# Side-chain swaps in a minibinder for an HTH tetR-type protein

Our target was an HTH tetR-type domain-containing protein.

Target sequence: MFQKAFLNLDKEKQDELLNKAMQLFIDHKYEDVTIKLILETLSLHPATFYRYFKDKDDLYYVMLCNVSQKKKDFLKNDGQEYVYELMVRDNTAEPLNELEVKFVKTVINLPVDVLLHLYLDLFKDESIAIFKDSLRRLRYDGKLRPDIDDDLIAFIYATVQFNLILFYREAGIEEEDLQLKVRKYFDKFFLHGLIKDSEYEE

Starting minibinder: SKIDKLIEVYLKVLKKKVDKNPPKDISNIFFLIASIMFYIKFSPSEKSKKHIEELEKISSKNKKASDFFKLLKEIFS

All structures and binding effects here were computed, and only experiments could confirm them.

## S27F and L32K

We began on the binder's second helix with S27F and L32K. S27 hydrogen-bonded to target K124, while L32 lay against target L116 and L120.

The pair was predicted to destabilize the complex severely, so we kept the starting design. No reliable binding geometry emerged. Burying a charged lysine against leucines was a plausible cause, though neither swap was tested alone.

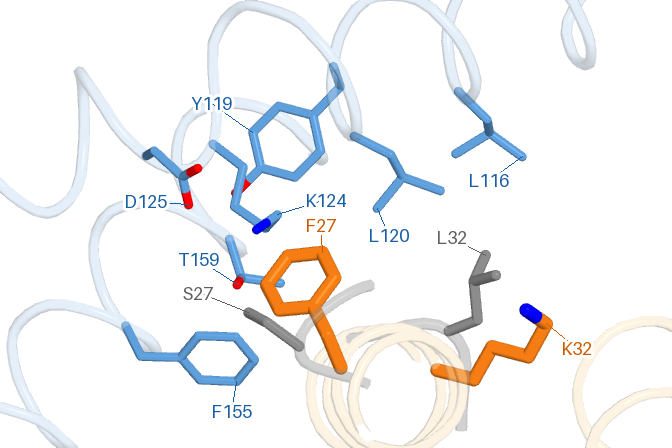
S27F and L32K near target L116, L120 and K124, with old side chains gray, new ones orange and target residues blue. The close-ups each come from a single predicted structure, whose polar contacts are dashed; the discussion ignores those that don't recur across predictions.

## I3Y

On the first helix, I3Y replaced an isoleucine that touched target F167 and E170.

This swap was predicted to stabilize the complex, giving us a new best design so far. Tyrosine kept both contacts and hydrogen-bonded to the backbone of F167, probably anchoring the helix end. Elsewhere, binder A34 and F68 gained contact with target F155, and binder F42 with target F167.

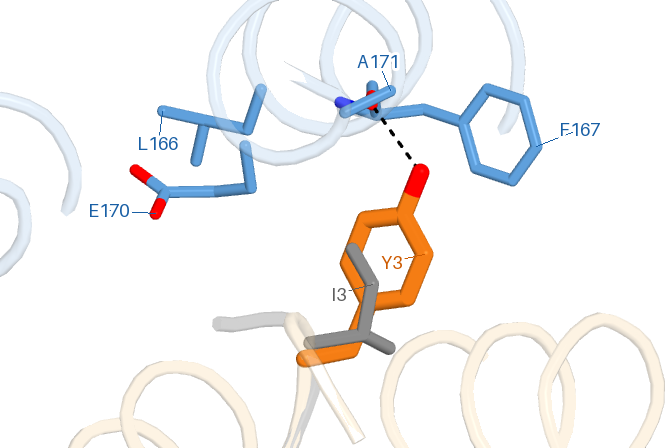
I3Y beside target F167 and E170.

## K17H and N28Y

Next came K17H and N28Y. K17 formed a salt bridge with target D121, and N28 touched target L120 while hydrogen-bonding to K124.

The prediction was a strongly destabilized complex, and we dropped both swaps. The binder could not be placed with confidence. A mostly neutral histidine may have given up the salt bridge, or tyrosine may have been too bulky.

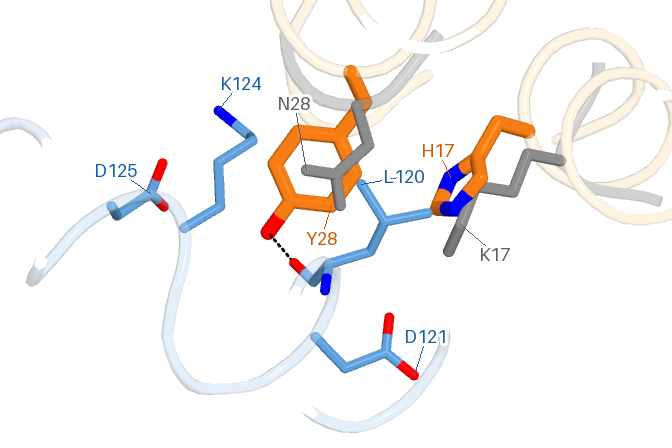
K17H and N28Y near target L120, D121 and K124.

## F30M and F31I

F30M and F31I removed neighboring rings from the second helix. F30 rested on target F155, and F31 sat among target Y119, L120, K124, T159 and F162.

Together they were predicted to stabilize the complex, and both were carried forward. M30 still touched F155, I31 traded Y119 for F155, and binder N28 gained a hydrogen bond to target D121. Flexible methionine perhaps fitted better against F155, but we could not divide the credit.

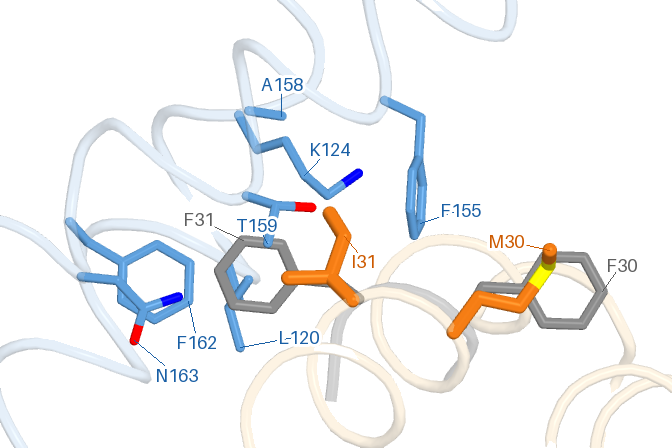
F30M and F31I among target L120, F155, T159 and F162.

## Y3W, L6F, K17R and F42I

This variant combined Y3W, L6F, K17R and F42I. On the target, Y3 contacted F167 and E170, L6 touched V112, L166 and E170, K17 paired with D121, and F42 leaned on F167.

We set it aside, because it was predicted to destabilize the complex greatly. F6 kept the same partners and R17 kept the salt bridge, but W3 lacked the backbone hydrogen bond and I42 hardly reached F167. Despite some new contacts, binder Y10, S27 and N28 also lost hydrogen bonds, suggesting that the larger rings had shifted the fit.

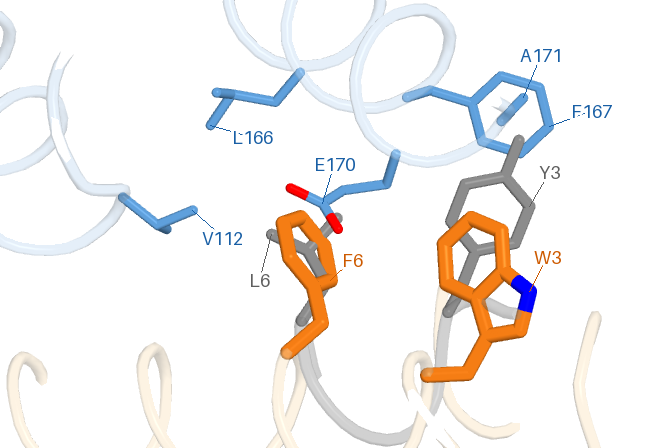
Y3W and L6F near target V112, L166, F167 and E170.

## Y3I and I31F

What about restoring starting residues with Y3I and I31F? Y3 hydrogen-bonded to the backbone of target F167, and I31 sat among target L120, K124, F155, T159 and F162.

The reversal was predicted to destabilize the complex and was not kept. F31 added target Y119, but I3 could not make the hydrogen bond, and binder N28 lost its bond to target D121. Given the earlier I3Y result, losing tyrosine was the likelier cause.

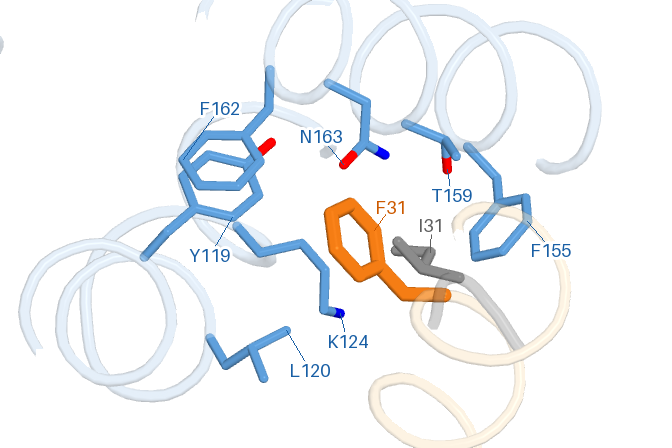
I31F among target Y119, L120, F155 and F162.

## N28S and I31F

Here I31F came with N28S. I31 occupied the patch around target L120 and F162, while N28 hydrogen-bonded to target D121, K124 and the L120 backbone.

A large destabilization was predicted, leaving the best design so far unchanged. F31 again reached target Y119, but S28 only grazed L120 and K124, and binder F42 lost target F167. Serine was probably too short for a polar network that mattered in this setting.

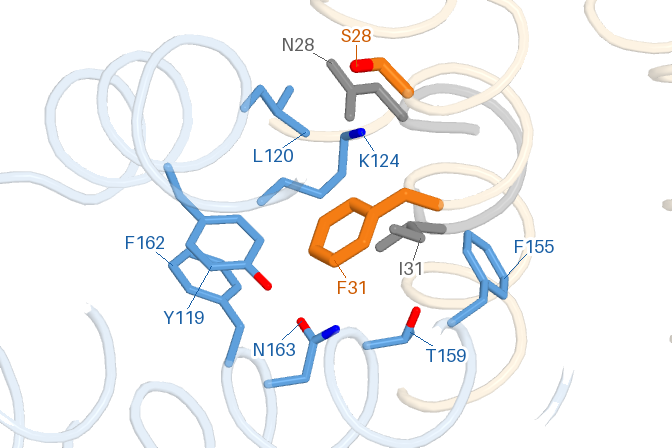
N28S and I31F near target Y119, L120, K124 and F162.

## Y10L

Y10L replaced a first-helix tyrosine that touched target V112, L116, F162 and L166 and hydrogen-bonded to N163.

Leucine was predicted to destabilize the complex, so tyrosine stayed. L10 reached only L116, and binder V9 lost contact with target D113. The site apparently favored both the ring's reach and its hydroxyl.

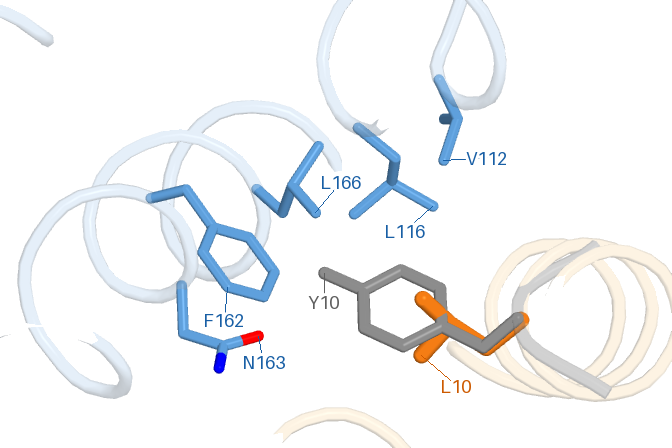
Y10L facing target V112, L116, F162, N163 and L166.

## Y3R, V13F and F38M

We then came to Y3R, V13F and F38M. Y3 and F38 both contacted target F167, and V13 touched target L116.

These swaps were predicted to destabilize the complex sharply, and none was retained. F13 reached further, to target H117 and L120, but R3 lost the backbone hydrogen bond and target E170, M38 left F167, and binder L32 lost L116. Removing aromatic packing around F167 may have hurt, as may crowding by F13.

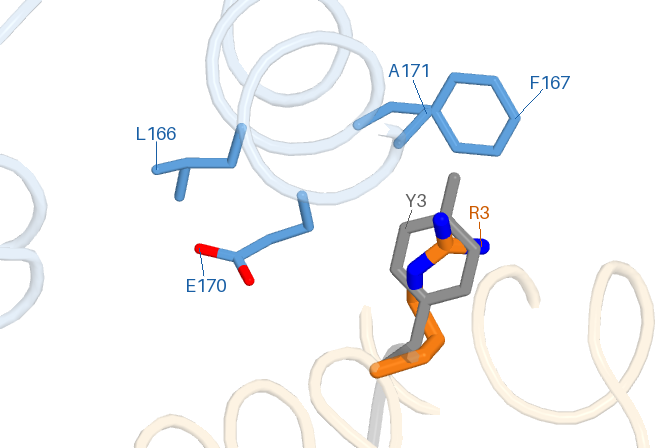
Y3R beside target F167 and E170.

## Y3F and S27Q

Y3F and S27Q changed two hydrogen-bonding residues: Y3 bonded to the backbone of target F167, and S27 to target K124.

The complex was predicted to be destabilized, so we kept neither swap. Q27 preserved its bond and added target F155. F3 still touched target F167 and E170 but made no hydrogen bond, and binder F38 and F68 lost contacts. That pointed to the tyrosine hydroxyl, without isolating it.

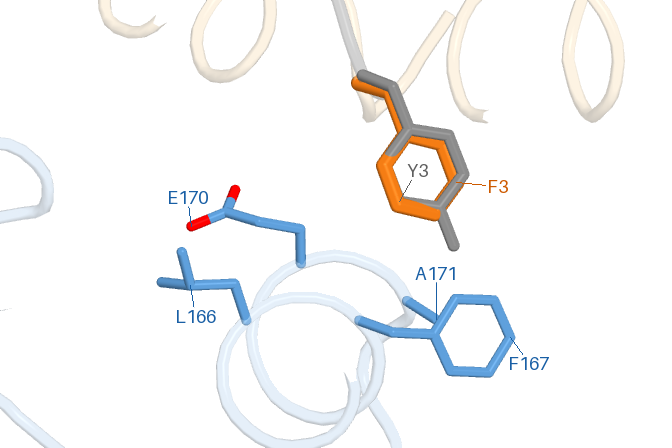
Y3F next to target F167 and E170.

## V9M

V9M lengthened a first-helix side chain that sat against target V112 and D113.

On its own, this swap was predicted to destabilize the complex severely, and valine remained. With no dependable bound structure, we had no contacts to explain why. Perhaps the helix lay too close to the target there to accommodate methionine.

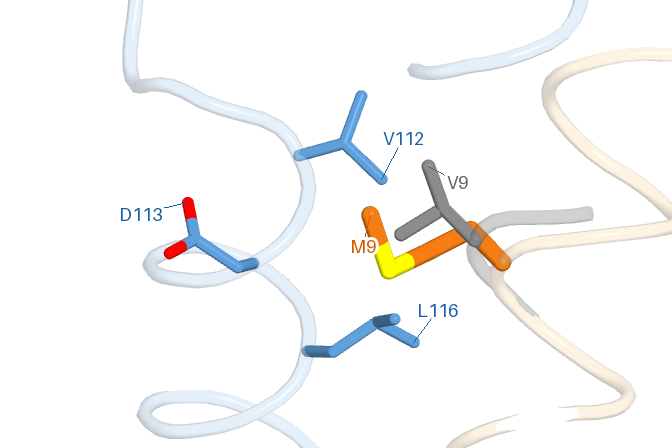
V9M near target V112, D113 and L116.

## S27W, I31F and Y39F

S27W, I31F and Y39F ran along the second helix. S27 hydrogen-bonded to target K124, I31 touched the patch including target L120, F155 and F162, and Y39 hydrogen-bonded to target N163 while touching F167.

The trio was predicted to stabilize the complex and became the best design so far. W27 spread over target K124, I128, F155 and A158, and F31 contacted target Y119, L120, T159 and F162. F39 kept its packing without the hydrogen bonds. Tryptophan's broad nonpolar face plausibly outweighed the lost polar contacts, although it was never tested alone.

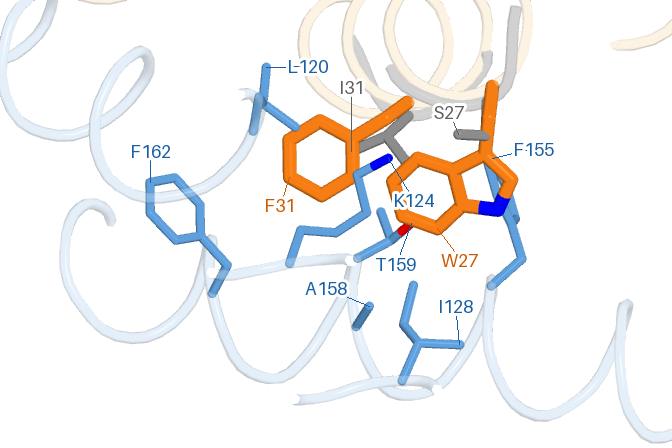
S27W and I31F among target K124, I128, F155, A158 and F162.

## K20R, F42M and K63P

Of K20R, F42M and K63P, only F42M altered a steady contact, with target F167. K20 sat in a binder loop and K63 in the fourth helix.

This variant was predicted to destabilize the complex and was discarded. M42 still touched F167, and neither R20 nor P63 engaged the target consistently, so the contacts offered no explanation.

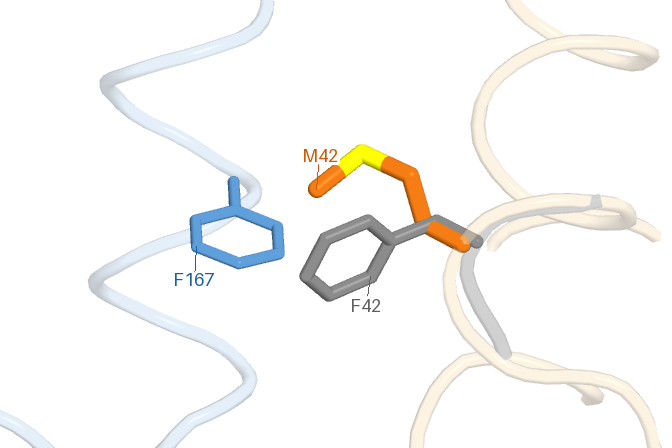
F42M beside target F167.

## F42M

Then F42M appeared alone, again replacing the ring that rested on target F167.

It too was predicted to destabilize the complex, so F42 stayed. Methionine maintained the contact, suggesting that ring-against-ring packing suited this spot better than a flexible chain did.

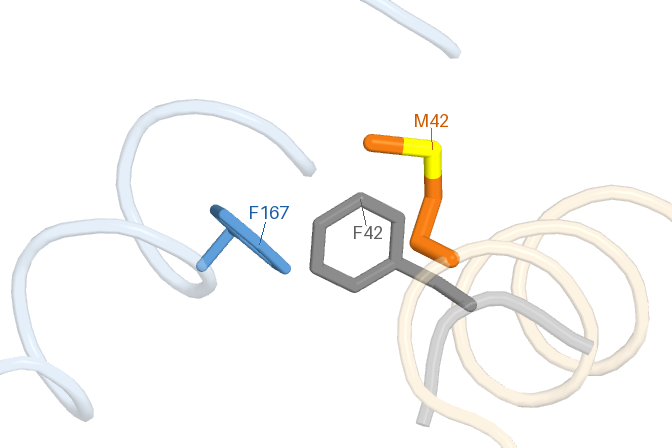
The single swap F42M against target F167.

## S1N, N28S, F39Y and K63P

Another variant brought S1N, N28S, F39Y and K63P. S1 and K63 had no lasting target contacts, N28 hydrogen-bonded to target K124 and the L120 backbone, and F39 touched target N163 and F167.

The combination was predicted to stabilize the complex, and all four swaps went forward. Y39 regained hydrogen bonds to the side chain and backbone of N163, plausibly offsetting those lost by S28, which simply rested on L120. Binder K17 also gained L120, and binder W27 gained target Y119. N1 and P63 made no steady contacts. Serine may have been easier to tolerate now that W27 lay next door.

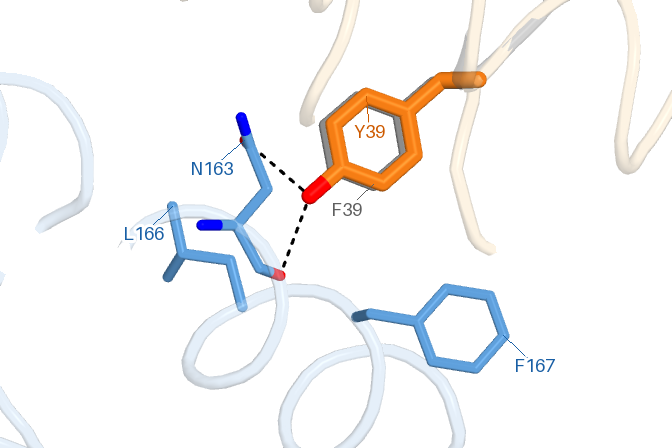
F39Y near target N163, L166 and F167.

## K2N, Y3I, Y10L and W27G

K2N, Y3I, Y10L and W27G spanned the interface. K2 touched target E170 and A171, Y3 and Y10 hydrogen-bonded to target F167 and N163 respectively, and W27 covered the patch around target I128 and F155.

The set was predicted to destabilize the complex greatly and was rejected. No trustworthy binding arrangement was found, probably because several aromatic anchors vanished at once.

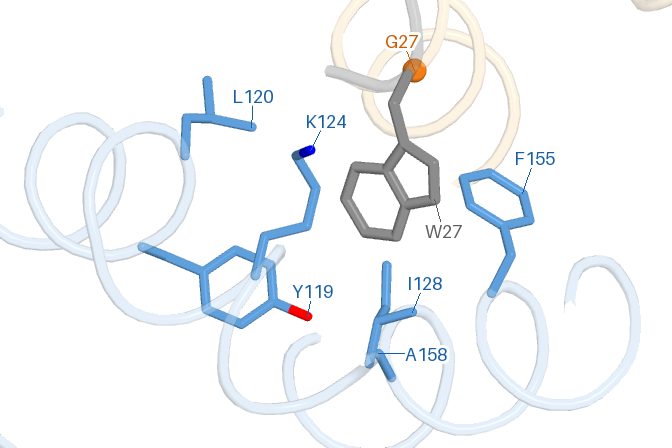
W27G near target Y119, K124, I128, F155 and A158.

## The design with S1N, I3Y, S27W, N28S, F30M and K63P

The overall best design carried these six net swaps. It was predicted to stabilize the complex greatly relative to the start, with a confidently modelled interface.

Final sequence: NKYDKLIEVYLKVLKKKVDKNPPKDIWSIMFLIASIMFYIKFSPSEKSKKHIEELEKISSKNPKASDFFKLLKEIFS

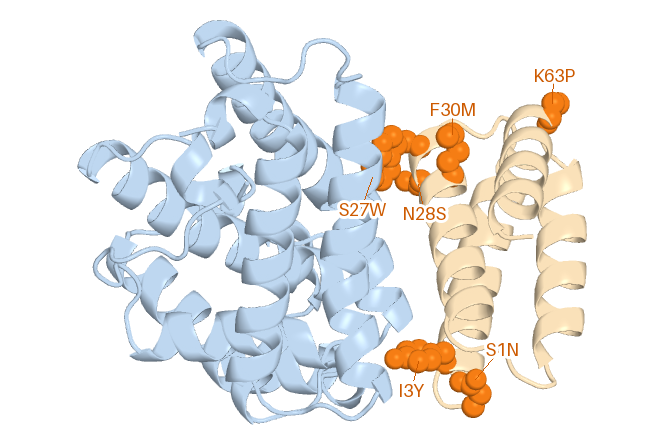
The final complex, with the target pale blue, the binder pale orange and side chains that differed from the start as orange spheres.

So what did this target want? On the binder's first helix, the predictions favored tyrosines that both packed and hydrogen-bonded: Y3 at target F167, and Y10 at target N163 and the nonpolar residues around it. They also favored compact V9 against target V112, and the best design retained K17 opposite target D121.

On the second helix, they favored aromatic F42 against target F167. Less directly, since these swaps came in groups, they supported broad W27 and flexible M30 over target F155, a hydrophobic residue at 31 near target F162, and Y39 bonding to target N163. Position 28 accepted asparagine or serine, apparently depending on its surroundings.

The predictions argued against methionine at binder positions 9 and 42, and against giving up either first-helix tyrosine. More tentatively, they warned against a charge at 32 and bulky rings at 6, 13 or 28.